Nanobody swaps against a cupin family protein

A tryptophan flanked by two serines stands out on one strand of the target, a quercetin dioxygenase-like cupin family protein from Actinomycetes. All structures and binding effects described here come from computer prediction, and none is measured.

Target sequence: MQKTSLTALARHELEHAQNSSSGRSAKTVFGGREHALRQTLIALREGVTMGDHESPGDATVHVLSGRIELTTADASWSGWNGDLIIVPDAIHNVRALEDSVLLLTVVKKA

Starting nanobody (VHH): QVQLVETGGGLVQPGGSLRLSCTASGFPFSKHTMTWYRQAPGKQRELVAVIDGITGDTNYTDSVRGRFTISRDNTKNMVYLQMNSLKPEDTAVYYCNVPAYDSWGQGTQVTVSS

Here is the predicted structure of the unmutated complex.
Amino acid sequence: MQKTSLTALARHELEHAQNSSSGRSAKTVFGGREHALRQTLIALREGVTMGDHESPGDATVHVLSGRIELTTADASWSGWNGDLIIVPDAIHNVRALEDSVLLLTVVKKA
Amino acid sequence: QVQLVETGGGLVQPGGSLRLSCTASGFPFSKHTMTWYRQAPGKQRELVAVIDGITGDTNYTDSVRGRFTISRDNTKNMVYLQMNSLKPEDTAVYYCNVPAYDSWGQGTQVTVSS
């Protein structure tokens, strides 16, 4: 498939997250062993935390819907629908301030 | 121990104003995002406003944008919510929250009715 509706996938994955014991669901939209680029759609129920993580390379988070908080040891700040967050080169977590869907984009380090 | 105490709720007429306060202790207040949530009877708790830690950037849910203002005083460890042009649909218990610690206050009741 050469096209994916992120809107439709976001709705589907959020329904899965709402019915999951972990409160989260993820679907790889693009990637694999042969690609440096990976894009993953992640759905989180309100209150669910993802992390603590180190960045696997250059990464961004696009908030497709909802509201999140990204927290490092030194600070926290929010991302709202439509925001693009540059993932810090530090250990961090992401917490959903309401039901949220994110697009995580990573270019893996060589 | 993280503690959050909300005050300032009350009964107001539509179009009125209230200022809520949240006193915070037990964590590095100036570094952390603070939020206000509200819960109306029979509804799920919803996010109202956010103020980022170090940046101080603010944002709001659409239904309150332009009417509510979140602010903080890092010297007093306080977060405020100025609520103007209040509507009956703003009636709820309002909670102060520190998302990084998943910590909540006890809430303060806001009632908007004629």
């Amino acid at each position: 498939m050469q096209k994916t509706s992120l809107t439709a996938l976001a709705r589907h994955e959020l329904e899965h997250a709402q019915n999951s014991s972990s409160g989260r669901s993820a679907k790889t939209v693009f990637g694999g062993r042969e690609h440096a680029l990976r894009q993953t759609l992640i759905a989180l129920r309100e209150g669910v935390t993802m992390g603590d993580h180190e960045s696997p390379g250059d990464a961004t988070v696009h908030v497709l819907s909802g509201r999140i908080e990204l927290t490092t040891a030194d600070a926290s700040w929010s991302g709202w629908n439509g925001d693009l967050i540059i993932v810090p080169d530090a250990i961090h977590n992401v917490r959903a301030l309401e039901d949220s869907v994110l697009l995580l984009t990573v270019v893996k380090k060589a | 121990q993280v503690q959050l105490v909300e005050t300032g709720g009350g009964l107001v007429q539509p179009g009125g104003s209230l200022r809520l306060s949240c006193t915070a202790s037990g964590f590095p207040f100036s570094k952390h995002t603070m939020t206000w949530y509200r819960q109306a009877p029979g509804k799920q708790r919803e996010l109202v406003a956010v103020i980022d830690g170090i940046t101080g950037d603010t944002n709001y849910t659409d239904s309150v944008r332009g009417r509510f203002t979140i602010s903080r005083d890092n010297t007093k460890n306080m977060v405020y919510l100025q609520m103007n042009s209040l509507k009956p649909e703003d009636t709820a218990v309002y909670y102060c929250n520190v998302p990084a610690y998943d910590s909540w206050g006890q809430g303060t009741q806001v009632t908007v009715s004629s």

Numbering runs sequentially along each chain, without an antibody scheme. Every swap is in the binder, whose three variable loops are CDR1, CDR2 and CDR3. Each mutant is made from and compared with the parent, the best design so far.

Mutant 1. Swapping D to E at position 52 and G to S at position 53 ranks worse. Both swaps enlarge CDR2 residues, but neither this mutant nor the starting design is placed reliably on the target, so contacts cannot explain the difference.

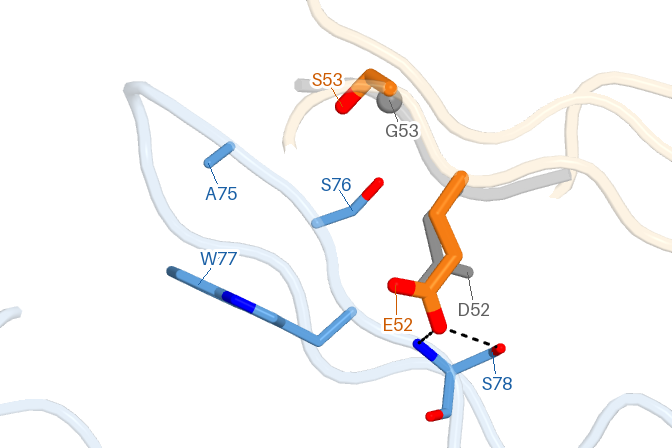
D to E at 52 and G to S at 53 near target A75 to S78, with old side chains gray, new ones orange and target residues blue. Each close-up shows one of several predicted models, with close polar atoms joined by dashes; a bond that most other predictions lack is treated as absent in the text.

Mutant 2. With H to Q at position 32, D to L at position 52, I to V at position 54 and N to S at position 59, the design comes out behind in the prediction. These changes span CDR1 and CDR2 and remove a negative charge, yet the docking remains uncertain.

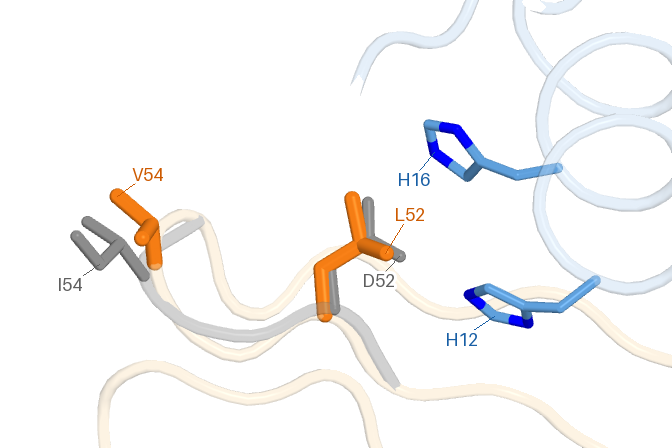
D to L at 52 and I to V at 54 near target H12 and H16, with the old binder overlaid on the new pose.

Mutant 3. The combination of V to I at position 50, D to G at position 52, N to Y at position 59 and P to S at position 99 is predicted to be deleterious. Glycine and serine could loosen CDR2 and CDR3, though there is still no dependable interface to inspect.

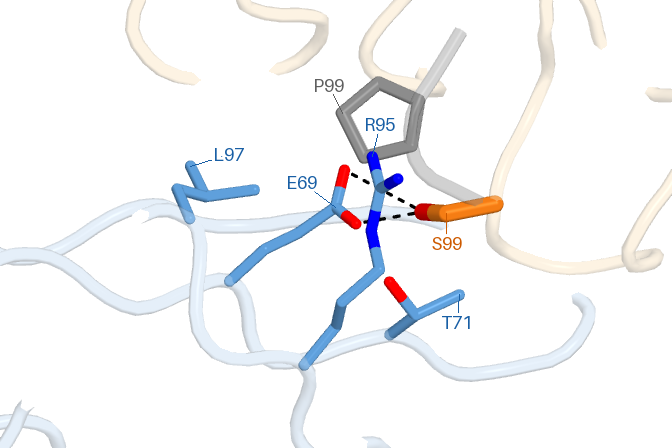
P to S at 99 near target E69, T71, R95 and L97.

Mutant 4. Swapping T to V at position 33 and A to L at position 100 ranks better, and a defined complex appears. In CDR1, V33 lies against target S76, W77 and S78 and hydrogen bonds to S76 through its backbone. In CDR3, L100 rests on target T71, with a backbone hydrogen bond to target E69. Both swaps add nonpolar surface, which may suit these strands, but their effects are not separated. This becomes the parent.

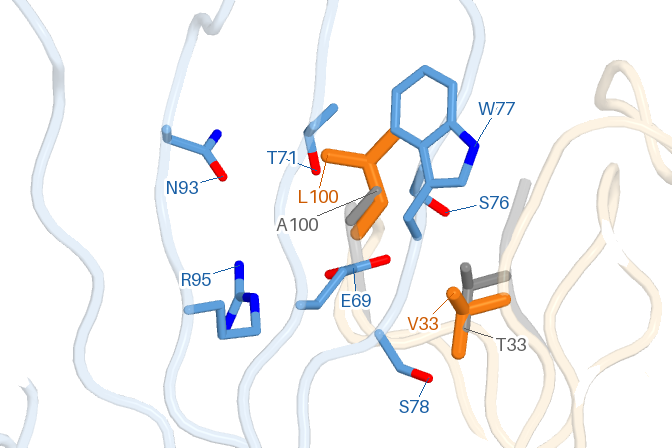
T to V at 33 and A to L at 100 near target E69, T71 and S76 to S78.

Mutant 5. Together, P to D at position 28, H to F at position 32, V to T at position 33 and L to A at position 100 are predicted to be neutral. Position 28 has no lasting contact either way. F32 covers target D74, A75 and S76, where H32 only grazed S76. T33 trades valine's packing for another hydrogen bond to S76, while A100 keeps target T71 but loses the bond to E69. Other contacts also shift, and gains may offset losses. The parent stays.

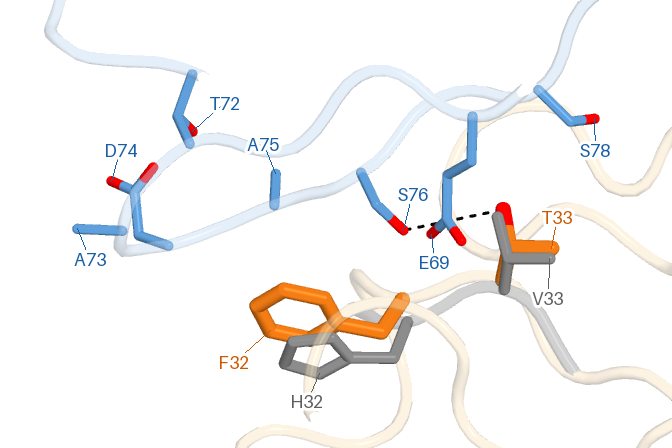
V to T at 33 and H to F at 32 near target D74, A75, S76 and S78.

Mutant 6. With H to L at position 32 and V to T at position 33, the modelled interaction gets much weaker. The binder no longer docks reliably. T33 is tolerated in mutant 5, so leucine may be a poor substitute for a flat ring beside target S76, although those mutants also differ elsewhere.

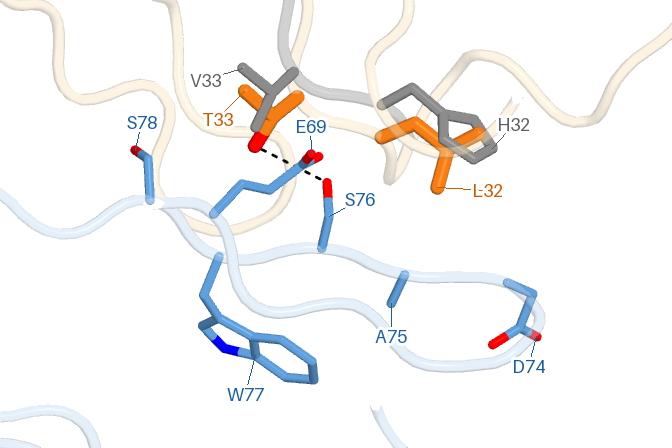
V to T at 33 and H to L at 32 near target D74 to S78.

Mutant 7. Swapping N to V at position 59 and L to H at position 100 is predicted to weaken binding. The parent's N59 touches target W80 and its L100 touches target T71, whereas the mutant's placement is uncertain. Either losing the amide or adding a polar ring could be responsible.

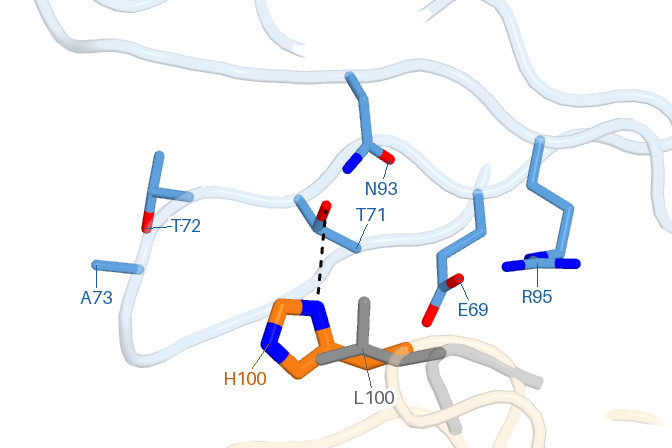
L to H at 100 near target E69, T71, N93 and R95.

Mutant 8. The pair K to Q at position 31 and P to K at position 99 ranks far worse, leaving no trustworthy complex. Glutamine cannot replace the salt bridge from binder K31 to target D74. Binder P99 sat against target L97 with its backbone bonded to target R95, which might repel an incoming lysine.

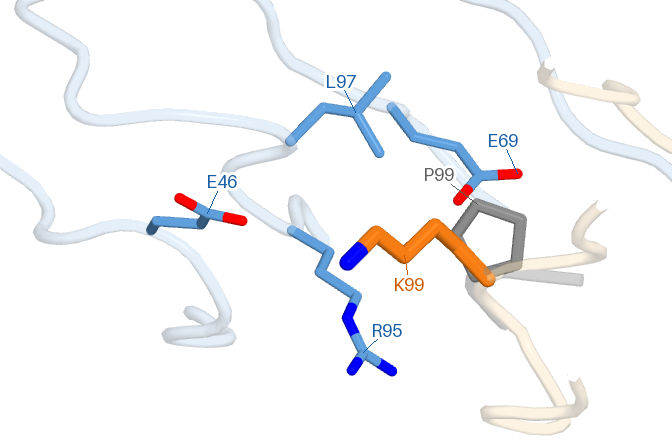
P to K at 99 near target E46, E69, R95 and L97.

Mutant 9. Carrying T to Y at position 55, P to D at position 99, L to K at position 100 and D to Q at position 102, this mutant comes out far behind in the prediction. Its docking is unresolved. Binder T55 and D102 only brushed the target, so a likelier cost is putting charges where P99 and L100 met target L97 and T71.

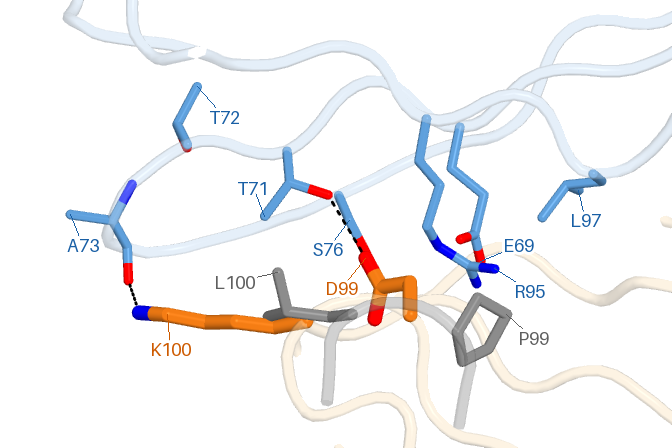
P to D at 99 and L to K at 100 near target E69, T71, R95 and L97.

Mutant 10. Swapping V to I at position 50 and I to D at position 54 is predicted to be strongly deleterious. In the parent, V50 meets target W80 and I54 lies on target A75 and W77. A carboxylate on that nonpolar patch could explain why no clear complex remains, as could crowding at position 50.

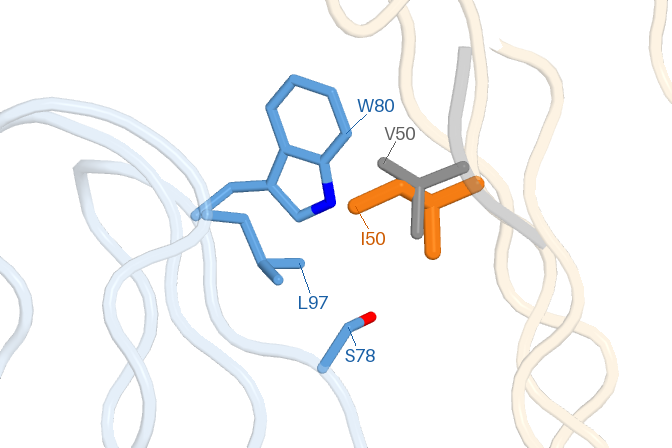
V to I at 50 near target S78, W80 and L97.

Mutant 11. After P to L at position 99 and D to N at position 102, the modelled interaction gets much weaker and its geometry becomes uncertain. Leucine could still offer nonpolar contact to target L97, so proline's compact, rigid ring may matter. Removing the charge near target R95 may also contribute.

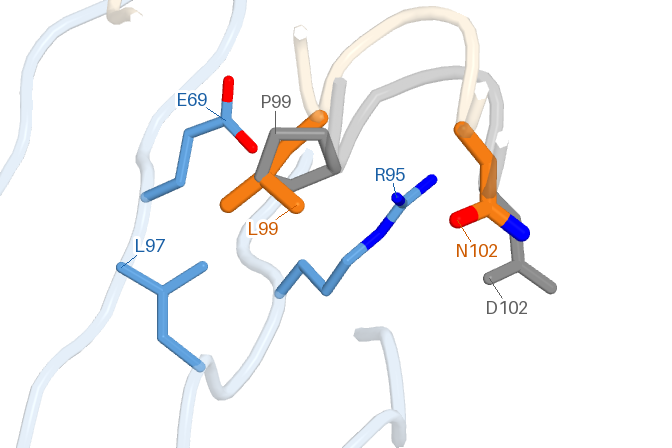
P to L at 99 and D to N at 102 near target E69, R95 and L97.

Mutant 12. The mutant with K to G at position 31 and N to F at position 59 ranks far worse and cannot be placed reliably. Glycine removes the salt bridge to target D74 and may loosen the backbone that paired with target S76. Phenylalanine may be too bulky beside target W80.

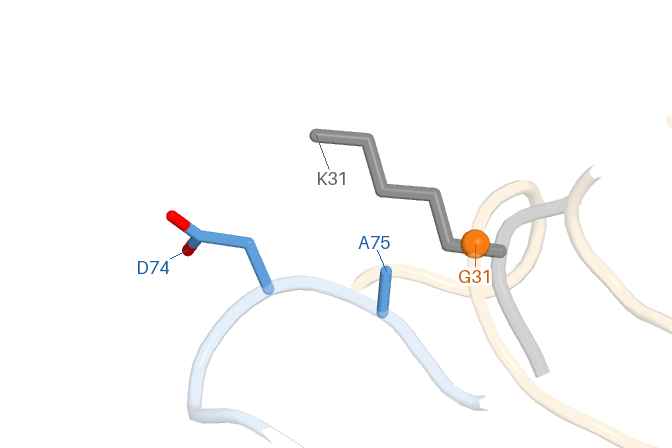
K to G at 31 near target D74 and A75.

Mutant 13. Swapping V to P at position 33 and N to R at position 59 is predicted to weaken binding greatly. No dependable docking survives. Proline has no backbone NH, which may break the hydrogen bond from binder V33 to target S76, while arginine brings a long, charged chain toward target W80.

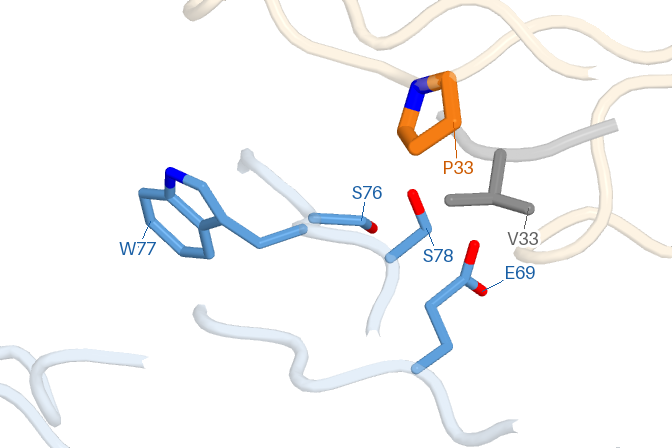
V to P at 33 near target E69, S76, W77 and S78.

Mutant 14. With D to Y at position 52 and N to M at position 59, the design falls far behind in the prediction and loses its defined placement. Binder D52 lay against target W77 and hydrogen bonded to both the backbone and side chain of target S78. Tyrosine probably cannot reproduce that short grip, and methionine removes the amide beside target W80.

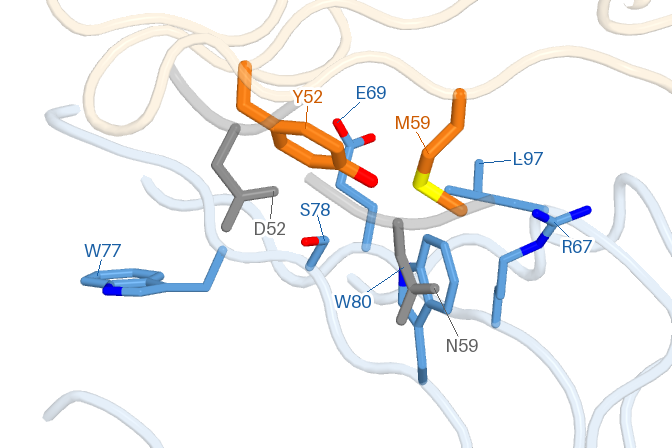
D to Y at 52 and N to M at 59 near target R67, W77, S78 and W80.

Mutant 15. Combining H to I at position 32, I to V at position 54, L to A at position 100 and D to W at position 102 is predicted to strengthen binding greatly. Where D102 hardly reached target R95, W102 spreads over target E46, G47 and R95. A broad indole suits exposed glycine backbone and arginine's flat end, making it a plausible contributor, though it is not tested alone. Binder I32 now touches target A75. V54 keeps target W77 but loses A75, and A100 keeps the backbone bond to target E69 but loses T71. All four swaps pass into the new parent.

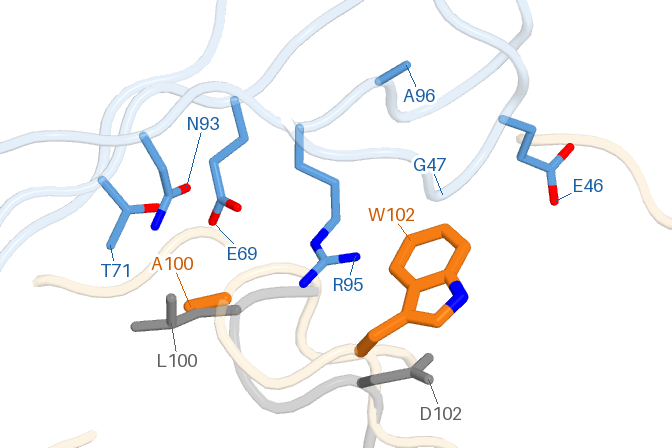
L to A at 100 and D to W at 102 near target E46, G47, E69, T71 and R95.

Mutant 16. Swapping I to L at position 32 and P to K at position 99 ranks far worse, with no reliable complex. The parent's I32 touched target A75, and its P99 fitted against target E69 and L97. L32 and K99 each appear in an earlier losing mutant, so either could be at fault.

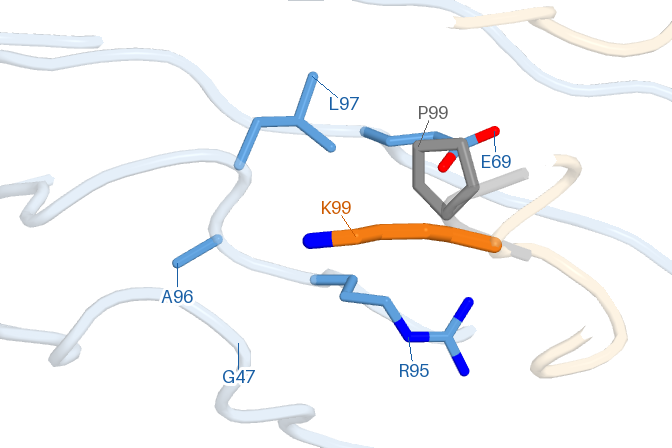
P to K at 99 near target G47, E69, R95, A96 and L97.

Mutant 17. The swaps I to H at position 32 and V to I at position 54 are predicted to be beneficial. H32 lies against target D74 and hydrogen bonds to its backbone, which isoleucine's side chain cannot do. Neighbouring binder K31 gains a salt bridge to D74, and I54 contacts target W77 as valine did. The new contacts point toward histidine, but the swaps are not separated. Both are kept.

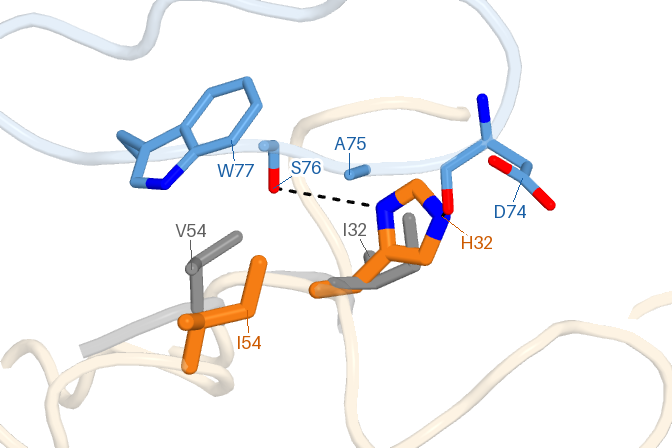
I to H at 32 and V to I at 54 near target D74 to W77.

The best design overall is mutant 17: QVQLVETGGGLVQPGGSLRLSCTASGFPFSKHVMTWYRQAPGKQRELVAVIDGITGDTNYTDSVRGRFTISRDNTKNMVYLQMNSLKPEDTAVYYCNVPAYWSWGQGTQVTVSS

It ranks far better than the start and has a confidently modelled interface, yet differs only by T to V at position 33 and D to W at position 102.

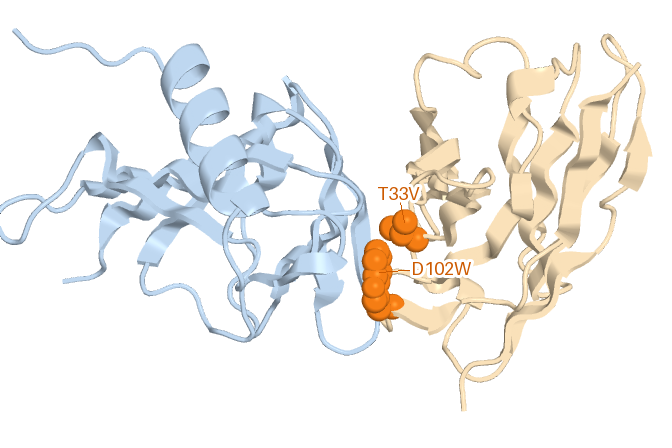
The whole final complex, with the target pale blue, the binder pale orange and side chains that differ from the start as orange spheres.

The predictions favor a binder that follows the target from D74 to W80 with a mix of polar and nonpolar contacts. In CDR1, that means a positive K31 and a hydrogen-bonding H32 for target D74, and a compact V33 whose backbone can bond to target S76. In CDR2, it means a short, acidic D52 for target S78, a nonpolar I54 for target W77, and the amide of N59 for target R67 and W80.

In CDR3, they favor a rigid P99 against target E69 and L97, a small A100 by target T71, and a broad aromatic W102 over target E46, G47 and R95. The unvaried framework also takes part, with binder Y37 bonding to the backbone of target L97 and binder R45 pairing with target E46.

Because the swaps always come in groups, the cautions are inferences. The predictions argue against replacing binder K31, D52, N59 or P99, and against leucine at 32, proline at 33, isoleucine at 50 or an acid at 54.